User: The target is the flagellar secretion chaperone FliS from Heliobacteriaceae.

Target sequence: MATAKPVSTYQTQQVLTRPKEELPLLLYGGAIRFINQSLQAIDKGDKQEAHNSNIRAQDIILELMSTLDMNMEISKSLYSLYEYIQHRLVQGNIAKDKVQLEEARGMLEEMRDTWAEAVKLARKERGVVNE

Starting minibinder: SIKEMFKKVLAAFIKPLIKFREEMEEGGLSEEEKREPVKRLMKHFREFRKRLKELEEELEEEEEQ

Structure prediction before any mutation:
């Protein structure tokens, strides 16, 4: 009942209220949050929650892949990076291996922080150019 | 110009991304061996972010003029 609509509402709100370049930040943050939940569930021995949280993180990685314009060379390289992250999440989930999940999380954190700086710079450049 | 400087910084980052993709697609690497190209790429992400912060500071100084 309550879970059927949150994802579509989330996507609608993000499209309407934020510039397109901020969407990856929201997706990186969401994936990191679900990986943290999966890690905590592993610590508690709750394999079902560890699995469910990991699957949600995997779904976000698939969403990130779907945003790529594959006619662009940079997108092909980002796709390979996302594939590696996805693979770490899949294998880490099968083995309940925190090391693989922590690697995936660290990669997403680096990408999130880098994208955040790029967005800040792009906004300041637009302000200078427009004035 | 600032736009040209940003393009140069971005271009310098694209090359490590392409190299990473080529290394991962080349094959023959074990799962453990794949971690080294990943670590190198994450280091390049950190270096790129530092360079972006430097450009951001330069833009802020120009806005204060």
């Amino acid at each position: 009942m309550a879970t059927a609509k949150p994802v579509s509402t989330y996507q609608t709100q993000q499209v309407l209220t934020r510039p397109k370049e901020e969407l990856p930040l929201l997706l990186y943050g969401g994936a990191i949050r679900f990986i943290n939940q999966s890690l905590q569930a592993i610590d508690k021995g709750d394999k079902q929650e560890a699995h469910n949280s990991n699957i949600r993180a995997q779904d976000i990685i698939l969403e990130l892949m779907s945003t790529l314009d594959m006619n662009m060379e940079i997108s092909k390289s980002l796709y390979s990076l996302y594939e590696y992250i996805q693979h770490r999440l899949v294998q880490g989930n099968i083995a309940k291996d925190k090391v693989q999940l922590e690697e995936a999380r660290g990669m997403l954190e680096e990408m999130r922080d880098t994208w955040a700086e790029a967005v800040k710079l792009a906004r300041k450049e637009r302000g200078v150019v427009n004035e | 110009s600032i736009k040209e400087m940003f393009k140069k910084v971005l271009a310098a980052f694209i090359k490590p991304l392409i190299k990473f993709r080529e290394e991962m697609e080349e094959g023959g690497l074990s799962e453990e061996e794949k971690r080294e190209p990943v670590k190198r790429l994450m280091k390049h992400f950190r270096e790129f972010r530092k360079r972006l912060k430097e450009l951001e500071e330069e833009l802020e100084e120009e806005e204060e003029q």

Model: All structures and binding effects here are computed predictions, not experimental measurements.

User: Could P37R with V38A boost the binder's affinity for the target?

Model: Yes, it is predicted to boost binding, so this variant becomes the template for further mutations. In the binder's second helix, Ala38 rests against the target's Tyr84 and Met107, as valine did, while Arg37 stays clear of the target. Binder Phe20 shifts from target Ser80 to Tyr84. A smaller side chain may fit more closely, or removing proline may steady the helix, but the effects can't be separated.

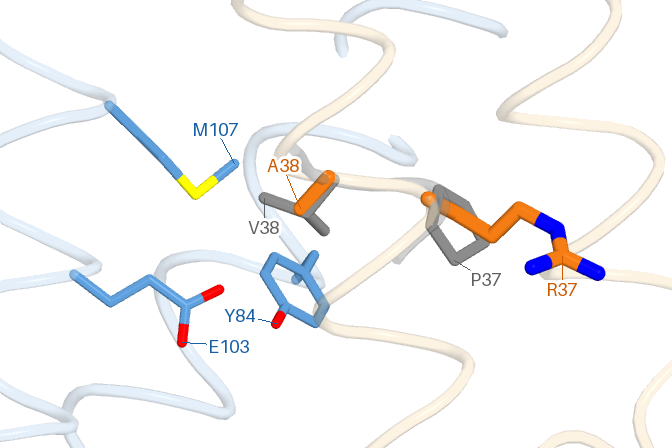
V38A and P37R near target Tyr84, Glu103 and Met107, with the old binder laid onto the new pose, old side chains gray, new ones orange and target residues blue. In every panel, a dashed line is a polar contact in that particular model; only those that persist from model to model count as bonds in the text.

User: Would you keep or drop a variant with L10E, R21Y, L41I and L52M?

Model: Drop it; predicted binding suffers badly, and no reliable pose emerges. In the template, Arg21 on the first helix forms a salt bridge with target Glu73, which tyrosine cannot do. Binder Leu41 meets target Leu81, and Leu52 meets Glu117 and Ala118, so reshaping them could also matter. Leu10 has no stable contact.

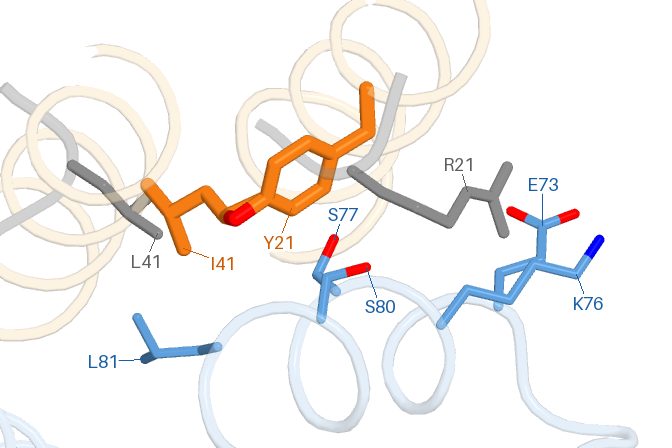
R21Y and L41I beside target Glu73, Lys76, Ser77, Ser80 and Leu81.

User: What happens to binding with I14G, I18T, R40E and E63M?

Model: It is expected to stay put, and the template stands. Binder Ile14 and Ile18 only graze target Ile74 and Ser77, so there seems little to lose, and position 40 makes no lasting contact with either charge. Met63 reaches target Val128 without evident benefit.

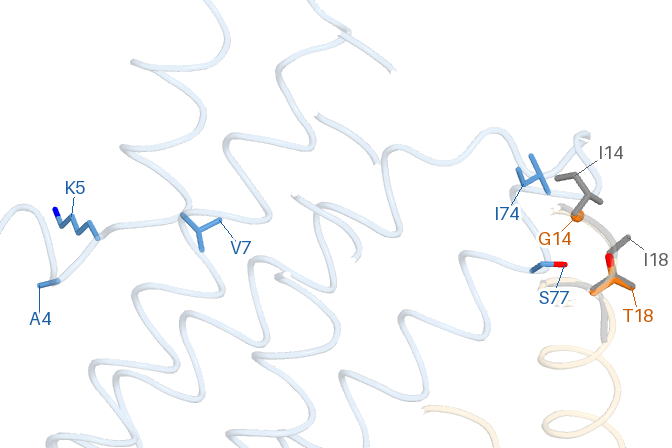
I18T and I14G with target Ile74 and Ser77.

User: Is the F6L and E63M variant a stronger or weaker binder than the template?

Model: Neither; it is predicted to be about on par, so it isn't adopted. Leucine at binder position 6 brushes target Leu121 just as phenylalanine does, suggesting the ring is dispensable. Met63 again meets target Val128 to no apparent gain.

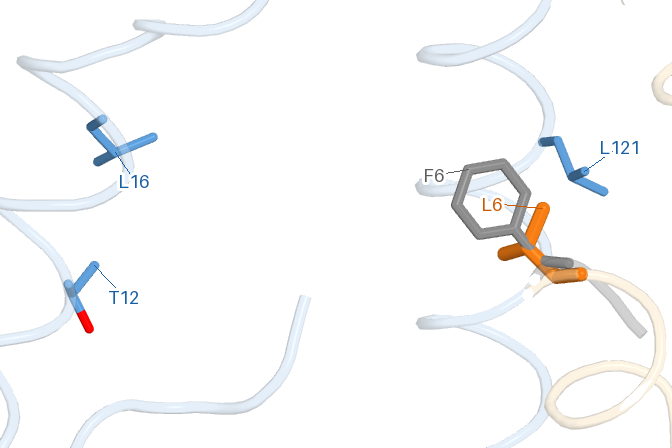
F6L near target Thr12, Leu16 and Leu121.

User: Would A11L with R21L strengthen the binder's grip?

Model: No, the modelled grip is far weaker, with no dependable pose. Binder Ala11 is off the interface, whereas Arg21 lies along target Lys76, Ser77 and Ser80 and pairs with Glu73. Leucine offers neither that reach nor that charge, making R21L the likelier cause.

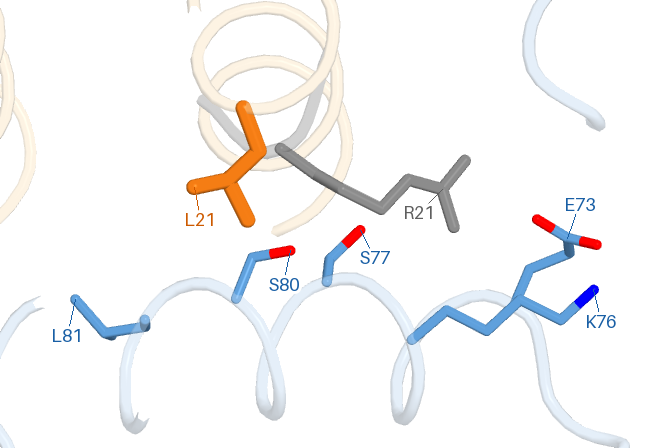
R21L, laid onto the template's pose, by target Glu73, Lys76, Ser77 and Ser80.

User: Could F20H with E31G boost binding?

Model: No, it is predicted to reduce binding sharply, and the binder can't be placed with confidence. Binder Phe20 covers target Leu81 and Tyr84, a greasy patch less suited to polar histidine. Binder Glu31 hydrogen-bonds to target His87 and forms a salt bridge with Arg88, neither of which glycine can reproduce. Either loss could be responsible.

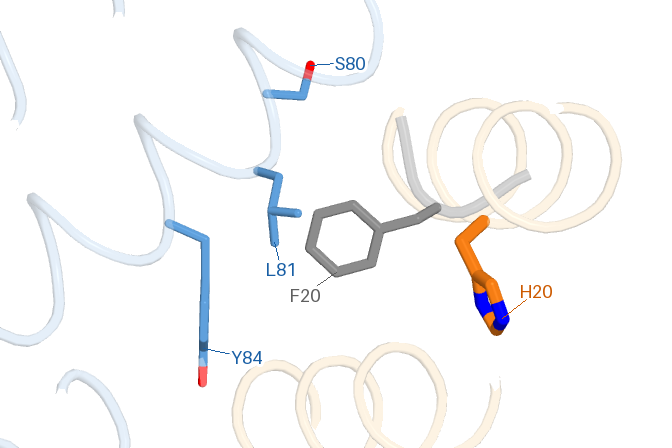
F20H, laid onto the template's pose, by target Ser80, Leu81 and Tyr84.

User: Would you keep or drop L10F, E31P, R46Y and L52M together?

Model: Drop them; computed binding falls steeply. Binder Pro31 loses the links to target His87 and Arg88. Tyr46 trades arginine's salt bridge with target Glu110 for a backbone hydrogen bond, and binder Arg49 loses its hydrogen bonds to Glu110 and Thr114. Met52 adds target Leu121 and Phe10 skims Ile74, but this extra packing apparently can't replace the polar interactions.

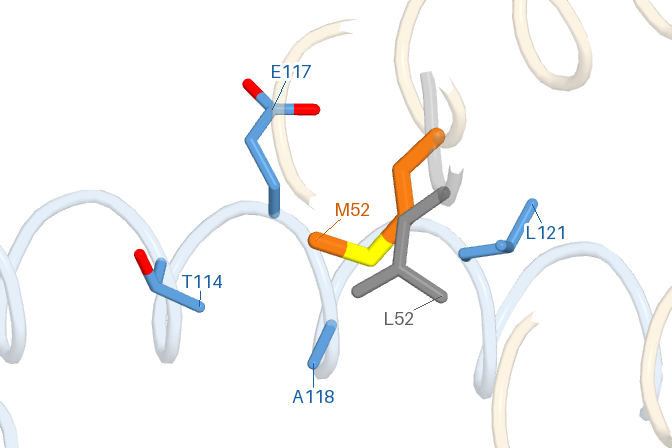
L52M among target Thr114, Glu117, Ala118 and Leu121.

User: What happens to binding in the A11E and R35Q variant?

Model: It is predicted to hold level, so the template is unchanged. Binder Arg35 forms a salt bridge with target Glu103 but also sits near the positive Arg88. Glutamine still touches Glu103 while shedding both attraction and repulsion, which may cancel out. Binder Glu11 stays off the interface.

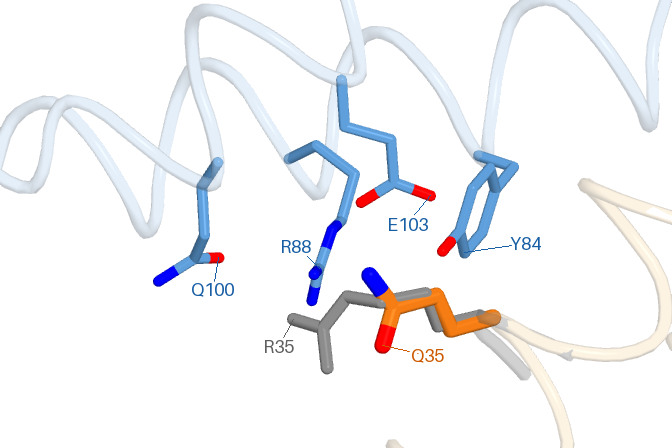
R35Q near target Tyr84, Arg88, Gln100 and Glu103.

User: Is a variant with L10Y, R21Q, M42R and K53Y stronger or weaker than the template?

Model: Much weaker, by prediction. Binder Gln21 hydrogen-bonds to target Ser77 but loses the Glu73 salt bridge. Arg42 gives up methionine's contact with target Leu81 and brings a charge next to nonpolar Met107, which binder Ala38 no longer touches. Those changes plausibly outweigh new hydrogen bonds from binder Tyr10 to target Glu125 and from Tyr53 to Glu117.

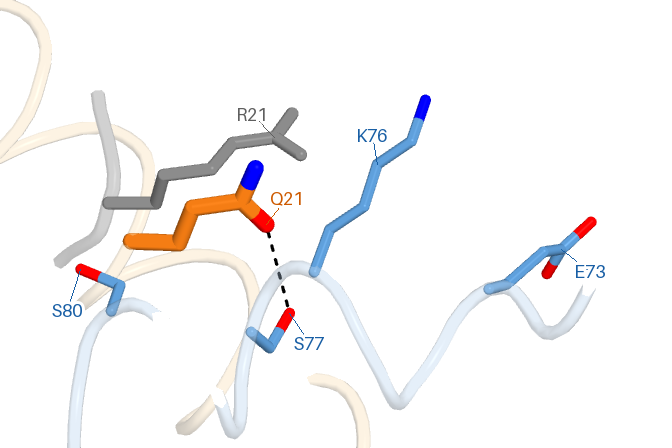
R21Q beside target Glu73, Lys76, Ser77 and Ser80.

User: Would R21V with R46K tighten the grip?

Model: No, it is expected to weaken the grip greatly, and no convincing pose is found. Both binder arginines form salt bridges in the template, Arg21 with target Glu73 and Arg46 with Glu110. Lysine preserves the charge, while short, neutral valine does not, so suspicion falls on position 21.

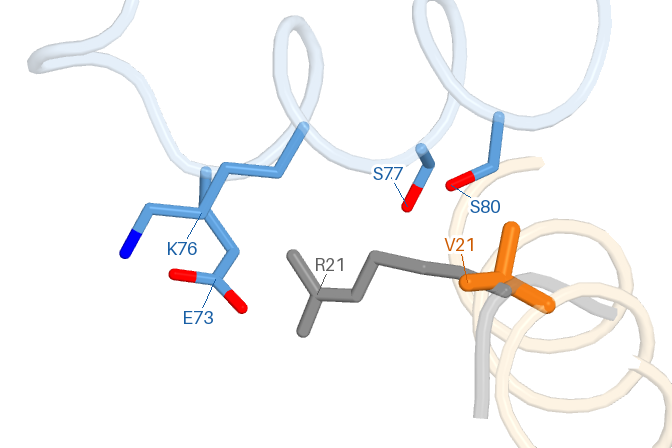
R21V facing target Glu73, Lys76, Ser77 and Ser80.

User: Could E31Q, L55G, E56D and E63D boost affinity?

Model: No, they lower the modelled affinity by a wide margin. Uncharged Gln31 on the binder only just reaches target His87 and Arg88. Gly55 loses leucine's contact with target Leu121 and may loosen the helix. The shorter Asp56 forms a salt bridge with target Lys124 instead of Lys120, and Asp63 has no stable partner. Several losses could be adding up.

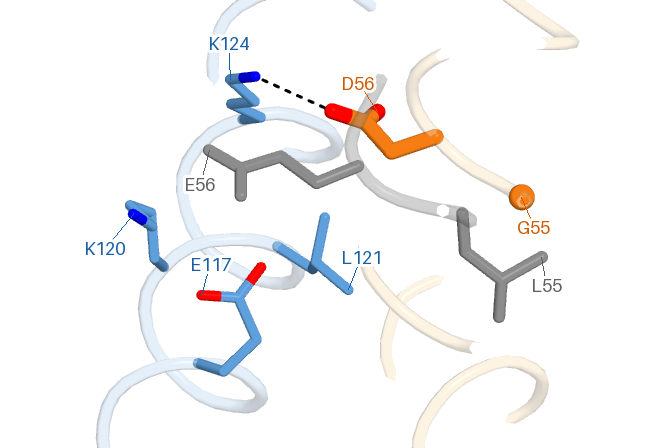
E56D and L55G near target Glu117, Lys120, Leu121 and Lys124.

User: Would you keep or drop I18Q with R46K?

Model: Either way; predicted binding hardly shifts, so the template stays. Binder Gln18 remains at the fringe, by target Glu73 and Ser77. Lys46 still lies against target Glu110 without the salt bridge, so that bridge appears dispensable. This also points to R21V as the damaging partner when it is paired with R46K.

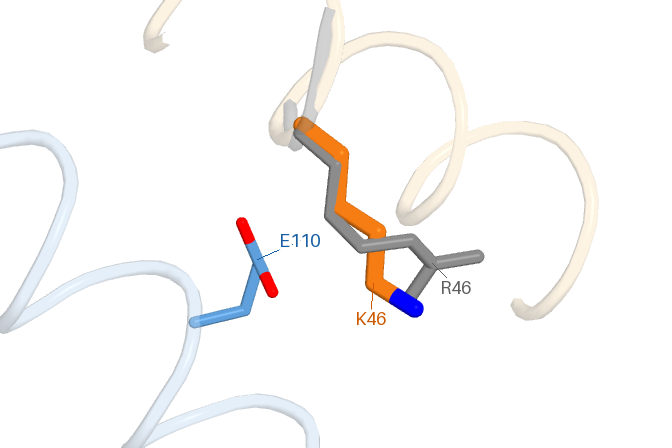
R46K next to target Glu110.

User: What happens to binding with L17S and R21D?

Model: It is expected to go down drastically, with no trustworthy pose. Binder Leu17 nestles against target Ile74, Ser77 and Leu78, a largely nonpolar spot that small, polar serine would fill poorly. Asp21 would put a negative charge opposite target Glu73, turning attraction into repulsion.

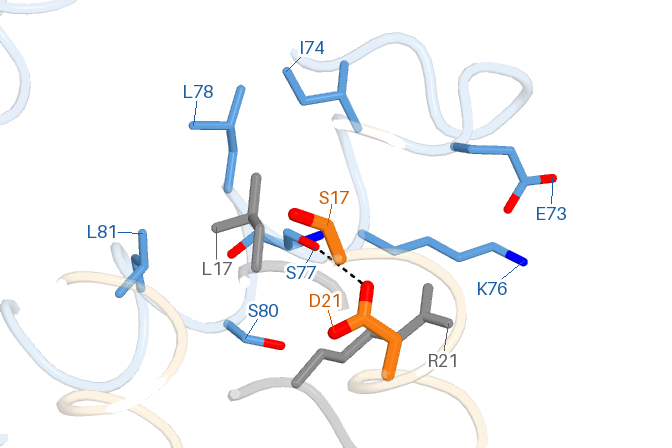
R21D and L17S with target Glu73, Ile74, Ser77 and Leu78.

User: Is the E22D, R35Q, A38N and M42L variant stronger or weaker than the template?

Model: Far weaker in the predictions, which settle on no firm pose. Binder position 22 is off the interface and R35Q is tolerated alongside A11E, which implicates the other two. Asn38 brings a polar group to target Tyr84 and Met107. Branched Leu42 may not follow methionine's path across target Leu81, Met107 and Glu110.

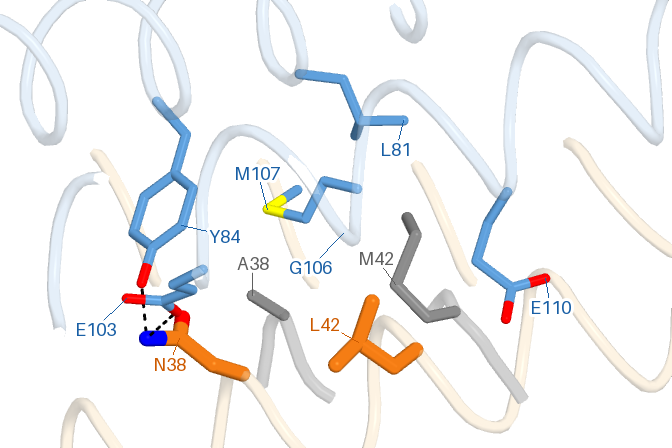
A38N and M42L near target Leu81, Tyr84, Met107 and Glu110.

User: Would F6W with F20L strengthen the binder's hold?

Model: No, the predicted hold is much weaker and the pose uncertain. Leucine at binder position 20 stays hydrophobic but lacks the broad ring that covers target Leu81 and Tyr84. Binder Phe6 makes only glancing contact with target Leu121, though bulkier tryptophan might crowd that area.

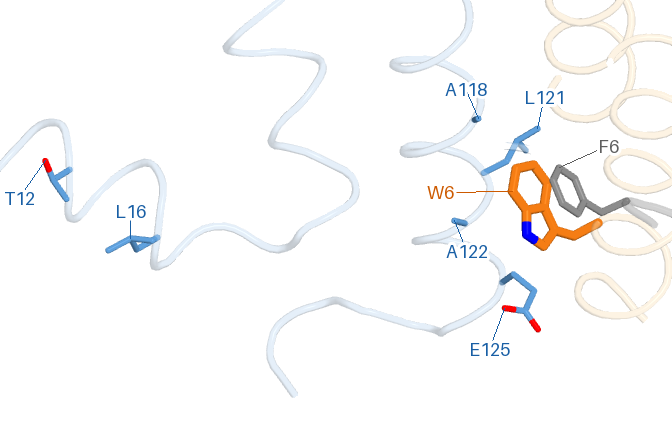
F6W near target Leu16, Ala118, Leu121 and Glu125.

User: Could K7Y with F20V boost binding?

Model: No, it cuts computed binding severely, again without a credible pose. Binder Lys7 has no regular target contact, so the probable cause is Val20, which looks too small to span target Leu81 and Tyr84. Histidine, leucine and valine here all accompany large predicted losses, though each comes with another mutation.

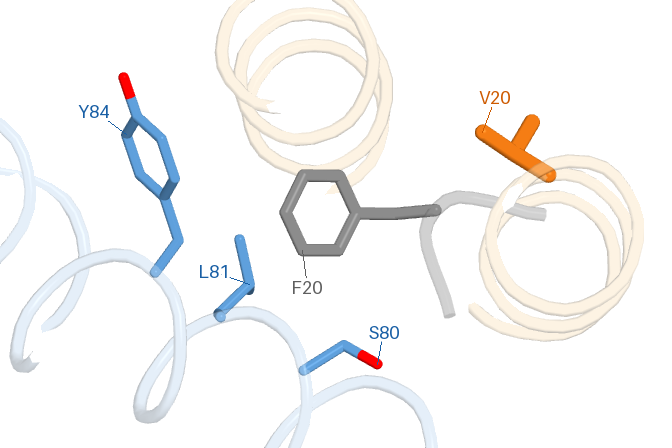
F20V by target Ser80, Leu81 and Tyr84.

User: Would you keep or drop M5E, P16A, E57A and E64R together?

Model: Keep them; predicted binding improves, making this the new template. None of these positions holds a contact with the target before or after, so direct contacts don't explain the gain. Elsewhere, binder Phe45 picks up target Glu110 and a backbone hydrogen bond to Thr114, while Ile2 leaves Glu125. Replacing Pro16 may regularize the first helix, but no single mutation can be credited.

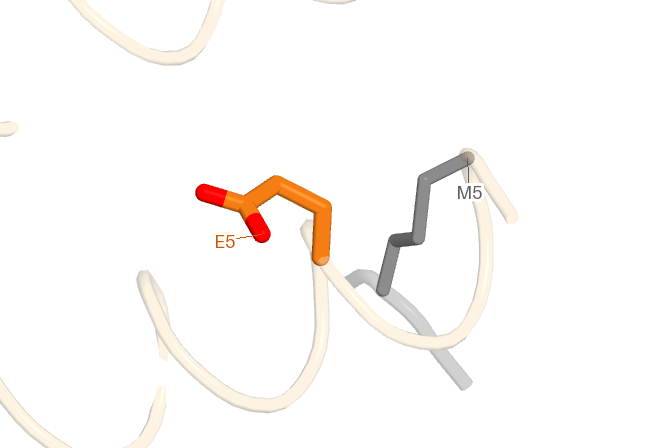
M5E, with no target residue close enough to be drawn.

User: Which design is best overall?

Model: The one carrying P37R and V38A plus M5E, P16A, E57A and E64R. It is predicted to bind far better than the starting design, with a confidently modelled interface.

Final sequence: SIKEEFKKVLAAFIKALIKFREEMEEGGLSEEEKRERAKRLMKHFREFRKRLKELEAELEEEERQ

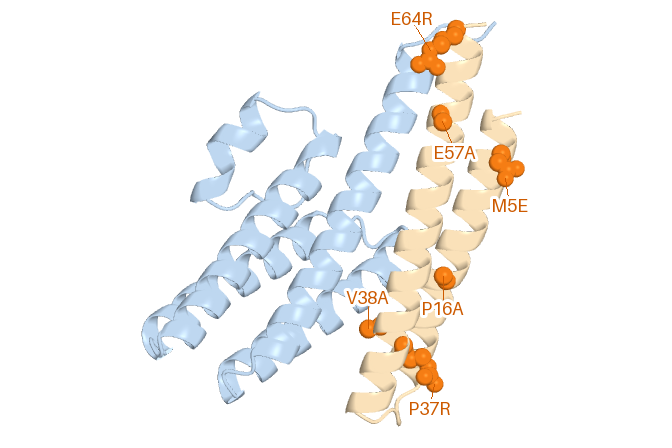
The whole final complex, with the target pale blue, the binder pale orange and side chains that differ from the start as orange spheres.

User: What does this target want from a binder?

Model: The predictions favor a hydrophobic core flanked by matched charges, though mutations come in groups, so individual roles are inferred. The clearest preferences on the binder are Arg21 for target Glu73, Phe20 over Leu81 and Tyr84, and Glu31 for His87 and Arg88. Every variant replacing one of these is predicted to fare far worse.

Around them, the predictions favor a small nonpolar residue at binder position 38, methionine at 42, and leucines at 17, 41, 52 and 55 against the target's helices. Binder Phe45 and Arg49, never mutated, sit centrally by target Thr114, while Glu56 and Glu60 pair with target lysines. Binder positions 14, 18, 35 and 63 tolerate the changes tried, as do leucine at 6 and lysine at 46.

Both predicted gains include removing a proline from a helix, so helix-friendly residues appear favored even away from the interface. Avoid neutralizing or reversing the charges at binder positions 21 and 31, shrinking Phe20, putting polar side chains into the hydrophobic core, or counting on extra peripheral contacts to offset those losses.